# Design review: a nanobody against a BrnT family toxin

The target, a bacterial BrnT family toxin: MFYEWDDSKAQVNAIKHGVEFKKIGQFDWDTAVVDLDHRKDFVESRYIAAGYIKDRLHIAVFTIRDENVSLIGLLKANSREIKRYEKKT

The starting nanobody: QVQLQESGGGLVQAGGSLRLSCAASGIDVSRSIAAWYRQTPGKQRERIAIIIQTGRTGYVDSVKGRFTISRDDAKNTMYLQMNSLIPEDTAVYYCNLVKLRRYRADNFWGRGTQVTVSS

Co-folded model of the target and the binder:
């Protein structure tokens, strides 16, 4: 058991951002930059990760539950996010 | 093979301090989401402090200002400095590292170290 998500959230994300949640299986965590998403990051912490799917930088919003990545959002990175990633790498 | 070893637990009087260590082998602490958890009998394990790859930290309210999570990348070791201890801090403390992979999160746990705070 590896990735999980709410199917209705996946549907909304696909309509809004044009990215299917299933693509998270191709996300390169080895070169990703991970940060905390929320100031209540502690109780139900959300993480934000900038990482590549193939040759395109994406932003993943997720939590970690019971050894699984629980995906909340997945979108192509905008130019600001790309510049931020390049600065940190 | 990943191994996590906690140390530094023990018996301490209220108001005292302890420093817990978690030495890791087979996994880089600096490339992981690192956390301390604690558990009292009959309750679920509770995450109390986290340090992420960038060095940013987070704490539950009950320990904020008293506990400090840190790491030493050269020693591949995570720490929990516990000050102003109270009897309610009595628990088994566990270190936890999460390694994100292409298709899963790998979760690694230490065996735990007992902290007992006497009044």
């Amino acid at each position: 058991m590896f990735y999980e998500w709410d199917d209705s959230k996946a549907q909304v994300n696909a309509i809004k951002h044009g990215v299917e949640f299933k693509k998270i299986g191709q996300f390169d965590w080895d070169t990703a930059v991970v940060d905390l998403d929320h100031r209540k990051d502690f109780v139900e912490s959300r993480y934000i990760a900038a990482g590549y799917i193939k040759d395109r930088l994406h932003i993943a919003v997720f939590t970690i539950r019971d050894e699984n990545v629980s995906l909340i959002g997945l979108l192509k990175a905008n130019s600001r996010e790309i510049k931020r990633y390049e600065k940190k790498t | 093979q990943v191994q996590l070893q906690e140390s530094g637990g023990g018996l301490v009087q209220a108001g005292g301090s302890l420093r817990l260590s978690c030495a890791a082998s087979g996994i880089d602490v600096s490339r992981s989401i690192a956390a301390w958890y604690r558990q009292t009998p009959g309750k679920q394990r509770e995450r109390i402090a986290i340090i992420i790859q960038t060095g940013r930290t987070g704490y539950v309210d009950s320990v904020k200002g008293r506990f400090t999570i840190s790491r030493d990348d050269a020693k591949n070791t995570m720490y929990l400095q516990m000050n102003s201890l109270i009897p309610e801090d009595t628990a088994v403390y566990y270190c936890n590292l999460v390694k994100l992979r292409r298709y899963r999160a790998d979760n690694f746990w230490g065996r735990g170290t007992q902290v007992t705070v006497s009044s």

The site centres on target strands carrying Val33 to Leu36, Tyr47, Phe62 and Ile64. Target loops add hydrophobic Met1, Trp29 and Phe42 and acidic Asp28, Asp30 and Glu67.

All structures and outcomes here come from computation and interface scoring, with nothing measured in the laboratory. Numbering runs sequentially along each chain and follows no antibody scheme. Each design is made from, and compared with, the baseline: the best design so far.

## Design 1: tyrosine in place of Ile33, valine in place of Tyr59

Ile33 in CDR1 rests against target Tyr47, while Tyr59 in CDR2 grazes target Phe42. The design is inferior by the score. It cannot be placed reliably on the target, so contacts offer no explanation, though a ring may be too bulky at position 33.

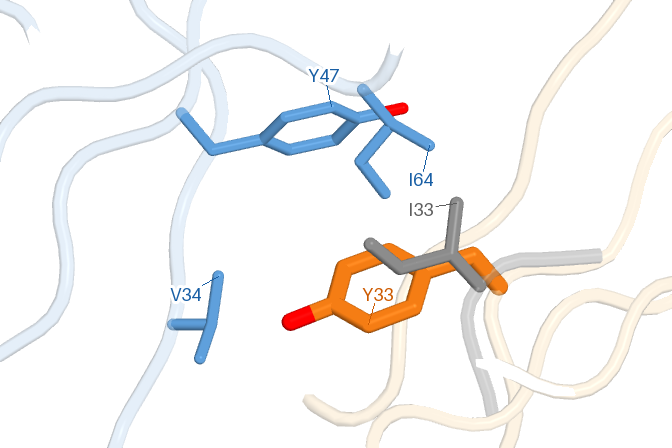
Tyrosine (new, orange) in place of Ile33 (old, gray), with target Val34, Tyr47 and Ile64 (blue). These views use one predicted model apiece and draw its polar contacts as dashes; the text counts only contacts that most of the models share.

## Design 2: methionine in place of Leu100, valine in place of Ala105

In CDR3, Leu100 lies against target Trp29 and Phe62, and Ala105 brushes target Glu67 and Val69. The score is about level, so the baseline stays. Met100 adds target Val34 and Val105 meets target Glu67, but binder Val98 leaves target Ile64, perhaps cancelling the gains.

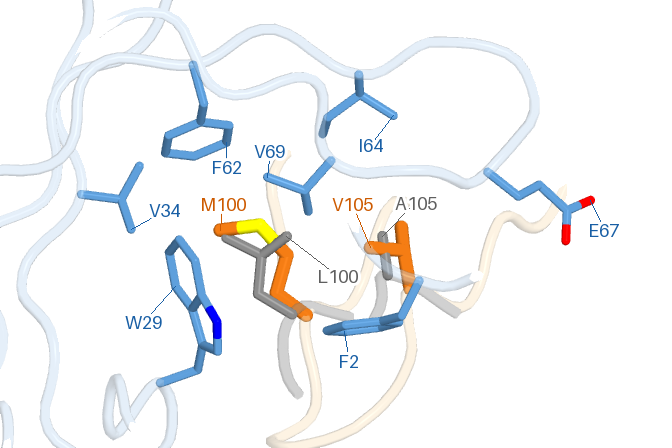
Methionine in place of Leu100 and valine in place of Ala105, with target Trp29, Phe62 and Glu67.

## Design 3: arginine in place of Gln53, leucine in place of Arg56

In CDR2, Gln53 skims target Val34 and Arg56 forms a salt bridge with target Asp35. By the score, this pair is far inferior. The modelled complex is too uncertain to show which change is responsible.

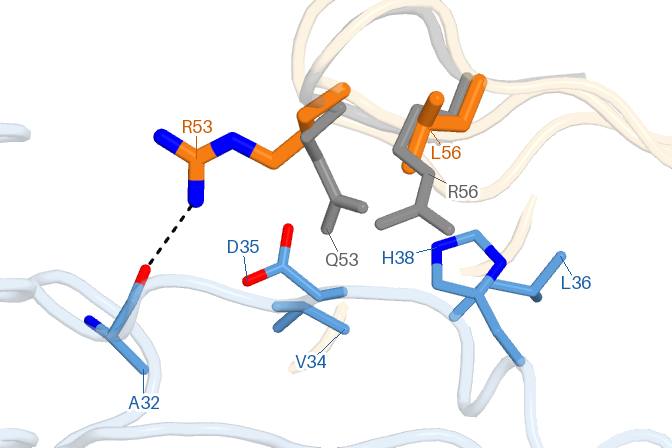
Arginine in place of Gln53 and leucine in place of Arg56, with target Val34 and Asp35.

## Design 4: alanine in place of Ile52, glycine in place of Arg104

Ile52 in CDR2 contacts target Asp35 and Leu36, and Arg104 in CDR3 contacts target Phe2. The result is far superior by the score and becomes the baseline.

Ala52 keeps both contacts, while binder Thr54 gains a hydrogen bond to target Asp35 and binder Arg31 one to the backbone of target Asp30. Gly104 only grazes target Glu67. Alanine may let CDR2 settle against the strand, and glycine may free CDR3 to turn, but their contributions cannot be separated.

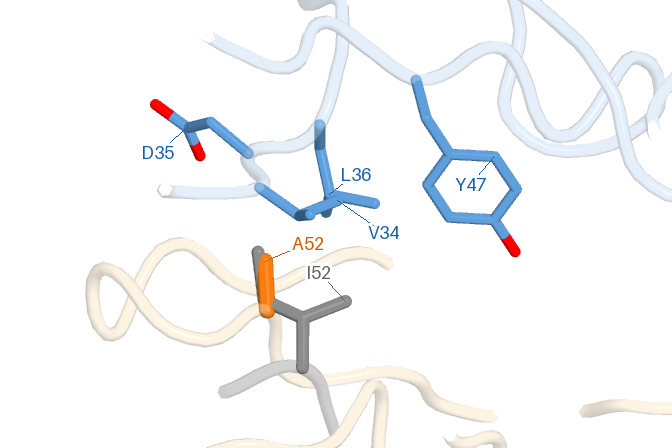
Alanine in place of Ile52, with target Asp35 and Leu36.

## Design 5: tryptophan in place of Ile33, isoleucine in place of Ala52

Ile33 now touches target Val34 and Tyr47, and Ala52 touches target Asp35 and Leu36. This design proves far inferior by the score, and no dependable complex emerges. Both replacements add bulk against the target strands, so crowding is plausible.

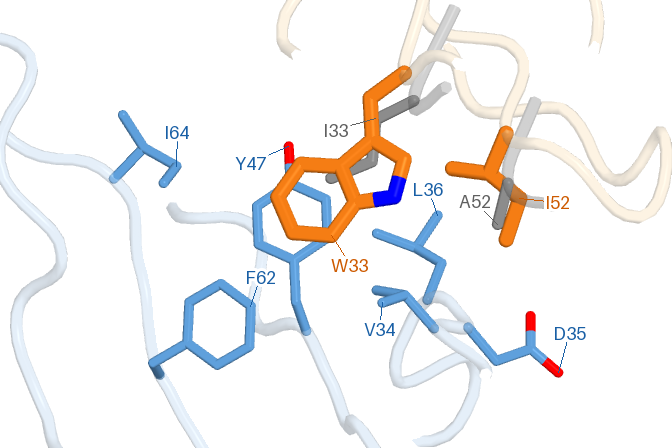
Tryptophan in place of Ile33 and isoleucine in place of Ala52, with target Val34, Leu36 and Tyr47.

## Design 6: phenylalanine in place of Gln53, isoleucine in place of Gly58

Gln53 now lies against target Val34, hydrogen bonding to its backbone through both main chain and side chain. Gly58 in CDR2 skims target Leu36 and Phe42. The score rates the pair inferior.

Phe53 reaches target Val33 but cannot make the side-chain bond. Ile58 presses against target Leu36 and Phe42, while binder Arg47 and Ile50 lose interactions with target Tyr47. These losses may outweigh the added hydrophobic contact.

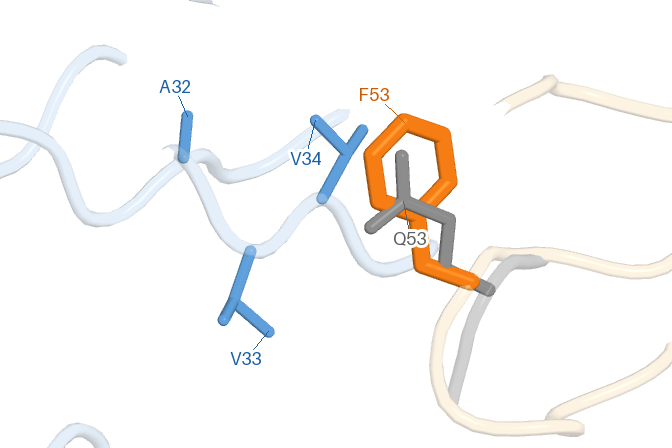
Phenylalanine in place of Gln53, with target Ala32, Val33 and Val34.

## Design 7: lysine in place of Thr54, isoleucine in place of Gly58

Thr54 in CDR2 hydrogen bonds to target Asp35, and Gly58 lightly touches target Leu36 and Phe42. The combination is far inferior by the score. Lys54 loses that bond and sits near target Arg84 and Lys88, where repulsion is likely. With Ile58, the same interactions with target Tyr47 disappear again.

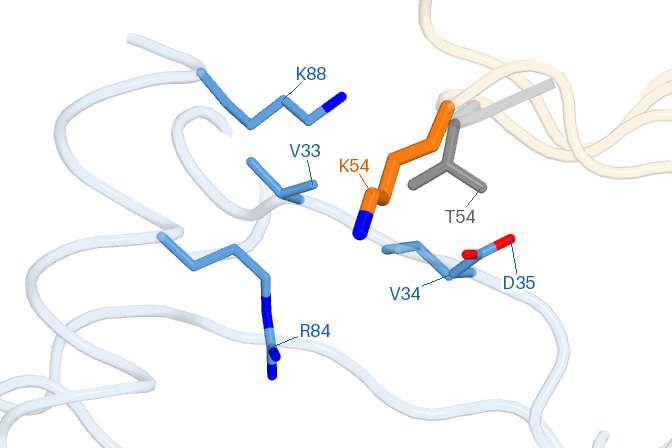
Lysine in place of Thr54, with target Asp35, Arg84 and Lys88.

## Design 8: tyrosine in place of Gln53, asparagine in place of Ala105

Gln53 bonds to target Val34, and Ala105 now pairs backbone to backbone with target Glu67. By the score, the design is inferior. Asn105 still bonds to that backbone, but through its side chain. Tyr53, like phenylalanine, gives up the side-chain bond to target Val34, a possible shared cost.

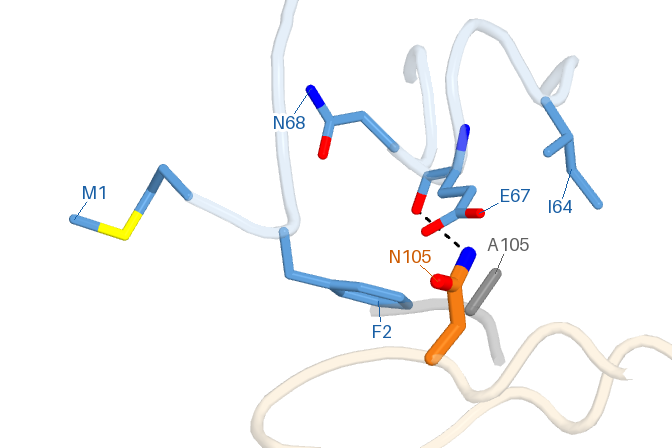
Asparagine in place of Ala105, with target Met1, Glu67 and Asn68.

## Design 9: phenylalanine in place of both Gly58 and Leu100

Gly58 brushes target Leu36 and Phe42, while Leu100 sits among target Trp29, Val34 and Phe62. This version comes out far inferior by the score. Phe58 makes little contact. Phe100 adds target Ile64 and Val69, but binder Ala105 loses its hold on target Glu67, suggesting that the ring displaces CDR3.

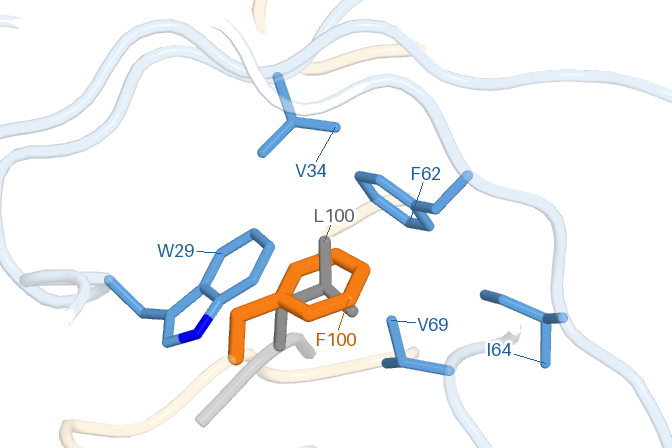
Phenylalanine in place of Leu100, with target Trp29, Phe62 and Ile64.

## Design 10: alanine in place of Arg56, serine in place of Arg101

Arg56 forms its salt bridge with target Asp35 and lies along target Leu36 and His38. Arg101 in CDR3 grazes target Tyr3 and Trp29. The design is superior by the score, and both changes join the baseline.

Ala56 retains only faint contact, so the salt bridge appears dispensable. The Ser101 backbone bonds to target Tyr3, and binder Arg31 gains bonds to the backbones of target Trp29 and Ala32. Shorter side chains may let the loops seat better.

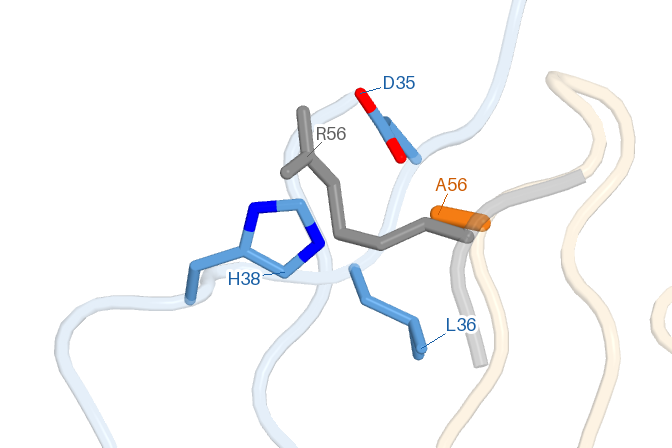
Alanine in place of Arg56, with target Asp35, Leu36 and His38.

## Design 11: methionine in place of Gly58, arginine in place of Tyr103

Gly58 skims target Leu36 and Phe42, and Tyr103 in CDR3 leans on target Phe2. The score hardly moves, and neither change is kept. Flexible Met58 fits against target Leu36, His38 and Phe42, while Arg103 largely lets go of target Phe2, possibly an even trade.

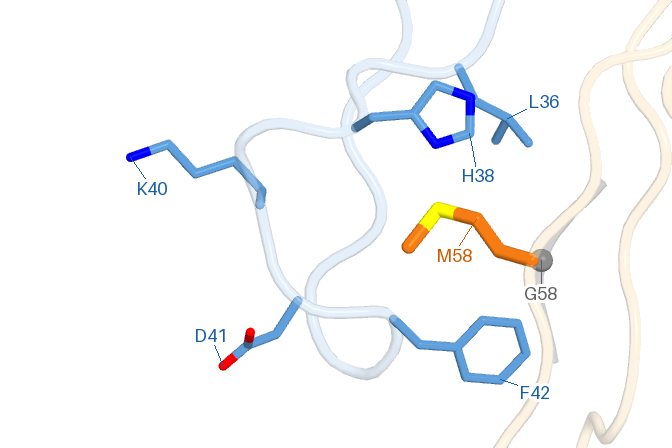
Methionine in place of Gly58, with target Leu36, His38 and Phe42.

## Design 12: serine in place of Gln53, proline in place of Arg102

Gln53 both covers and bonds to target Val34, while Arg102 in CDR3 brushes target Tyr3, Gly25 and Trp29. The outcome is inferior by the score. Ser53 keeps the hydrogen bonds but seems too short to cover the valine. The Pro102 backbone bonds to target Tyr3, though proline may also constrain the loop.

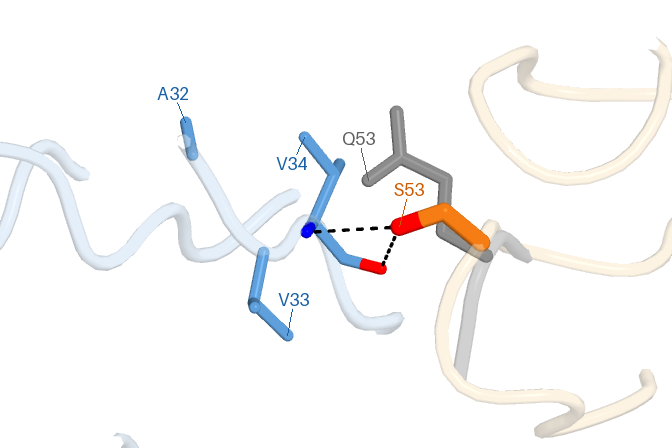
Serine in place of Gln53, with target Ala32, Val33 and Val34.

## Design 13: phenylalanine in place of Tyr103, leucine in place of Gly104

Tyr103 rests on target Phe2, and Gly104 lightly touches target Phe2, Tyr3, Glu67 and Val69. The score marks this design as far inferior. Phe103 trades its contact for a backbone bond with target Met1, and Leu104 contributes little. Binder Leu100 loses target Val34 and Ile64, suggesting a rearranged CDR3.

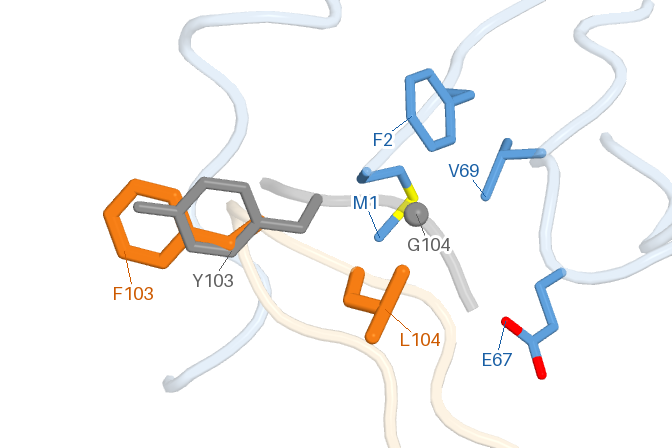
Phenylalanine in place of Tyr103 and leucine in place of Gly104, with target Met1, Phe2 and Glu67.

## Design 14: serine in place of Gly58, lysine in place of Arg102

Both old residues make marginal contact, Gly58 with target Leu36 and Phe42, and Arg102 with target Tyr3, Gly25 and Trp29. The design is comparable by the score, and the baseline stands. The replacements stay marginal too, probably because they preserve small size and positive charge, respectively.

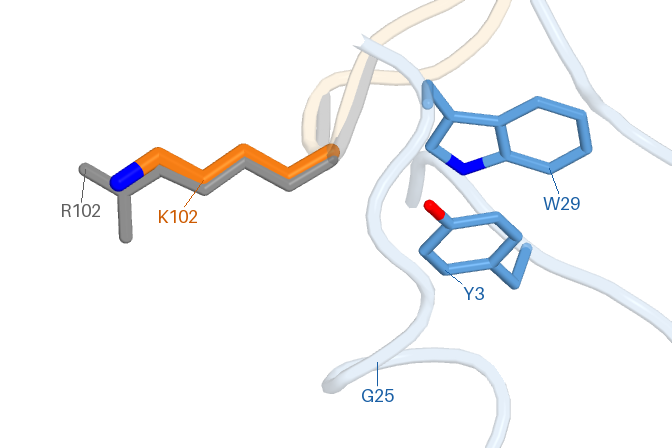
Lysine in place of Arg102, with target Tyr3, Gly25 and Trp29.

## Design 15: tryptophan in place of Ile33, tyrosine in place of Ser101

Ile33 contacts target Val34 and Tyr47, and the Ser101 backbone bonds to target Tyr3. This pair is far inferior by the score. As in the other designs with a ring at position 33, its placement is unreliable, which points to limited room there without clearing Tyr101.

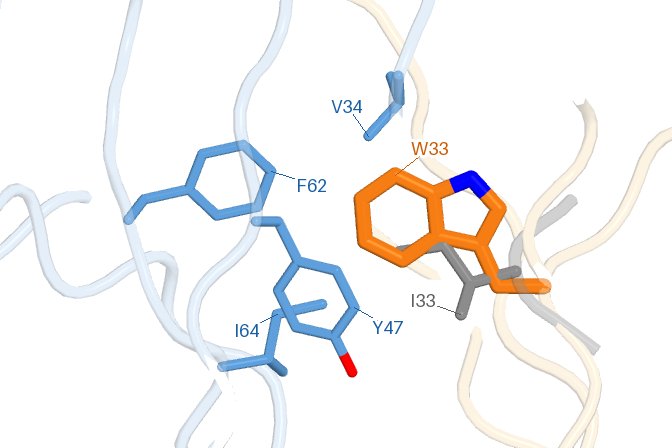
Tryptophan in place of Ile33, with target Val34, Tyr47 and Phe62.

## Design 16: glutamine in place of Tyr103, isoleucine in place of Gly104

Tyr103 lies against target Phe2, one of the residues Gly104 grazes. By the score, the result is far inferior. Neither replacement makes firm contact, and binder Leu100 again loses target Val34 and Ile64. The loop may need glycine's backbone freedom.

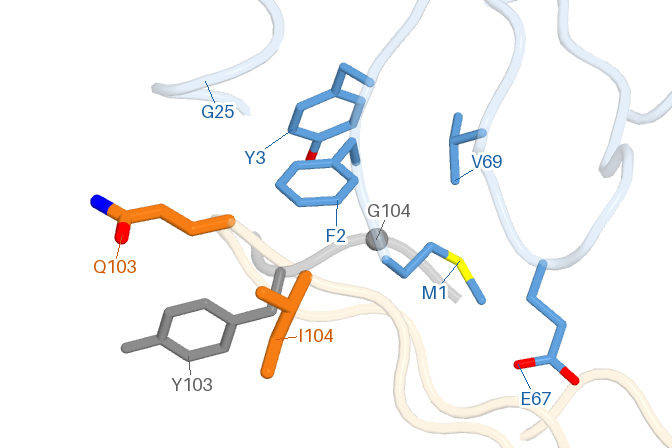
Glutamine in place of Tyr103 and isoleucine in place of Gly104, with target Met1, Phe2 and Tyr3.

## Design 17: serine in place of Arg102, aspartate in place of Gly104

Arg102 sits loosely by target Tyr3 and Trp29, and Gly104 by target Phe2 and Glu67. The design is far inferior by the score. CDR3 gains contacts with target Met1, but binder Leu100 loses target Val34 and binder Arg31 loses bonds to target Trp29 and Ala32. Removing glycine is again a plausible cause.

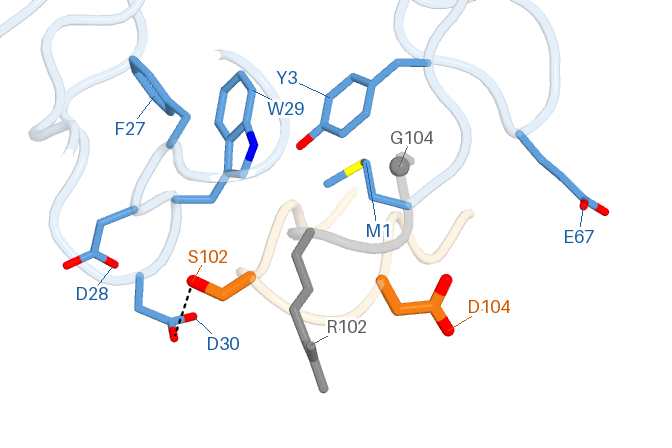
Serine in place of Arg102 and aspartate in place of Gly104, with target Met1, Trp29 and Glu67.

## Design 18: asparagine in place of Arg102, isoleucine in place of Ala105

Arg102 only brushes target Tyr3, Gly25 and Trp29, while Ala105 pairs with the backbone of target Glu67. This design is superior by the score, and both changes are kept.

Asn102 hydrogen bonds to target Asp28, Asp30 and the Trp29 backbone. Ile105 nestles against target Met1, Ile64, Glu67 and Asn68. The amide probably suits the acidic loop, and the larger aliphatic group the partly hydrophobic patch. Either or both may account for the gain.

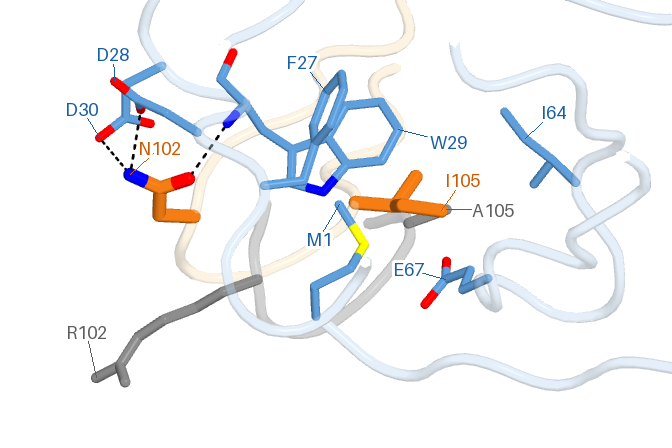
Asparagine in place of Arg102 and isoleucine in place of Ala105, with target Met1, Asp28, Asp30 and Ile64.

## The resulting nanobody

Design 18 is the best overall, far superior to the start by the score, and its predicted interface is confident. It carries Ala52, Ala56, Ser101, Asn102, Gly104 and Ile105.

Its sequence: QVQLQESGGGLVQAGGSLRLSCAASGIDVSRSIAAWYRQTPGKQRERIAIIAQTGATGYVDSVKGRFTISRDDAKNTMYLQMNSLIPEDTAVYYCNLVKLSNYGIDNFWGRGTQVTVSS

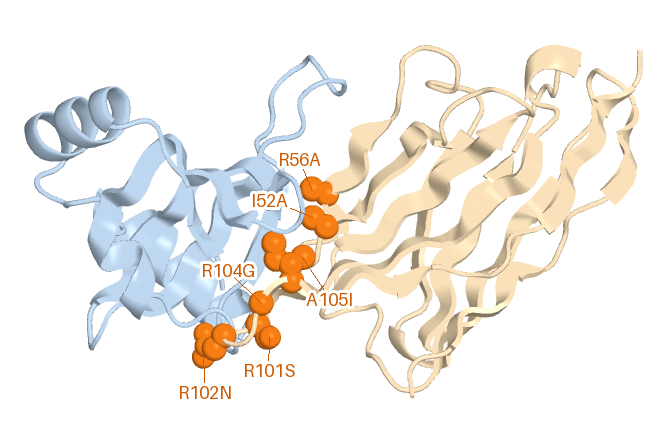
The whole final complex, with the target pale blue, the binder pale orange and the changed side chains as orange spheres.

## What this target wants from a binder

Because changes come in pairs, preferences at single positions are inferences. Along the target strands, the predictions favor aliphatic Ile33 and Ile50 against target Tyr47, small residues at 52 and 56, Gln53 to cover and bond to target Val34, and Thr54 to bond to target Asp35. Framework Arg47 and Val60, never varied, contact target Phe42.

In CDR3, they favor a medium hydrophobic residue at 100 against target Trp29 and Phe62, a neutral hydrogen-bonding one at 102 by target Asp28 and Asp30, glycine at 104 and isoleucine at 105.

They disfavor aromatic rings at binder positions 33, 53 and 100, lysine at 54, isoleucine or phenylalanine at 58, and every side chain tried at 104. Extra contact tends not to improve predicted binding when it costs interactions elsewhere.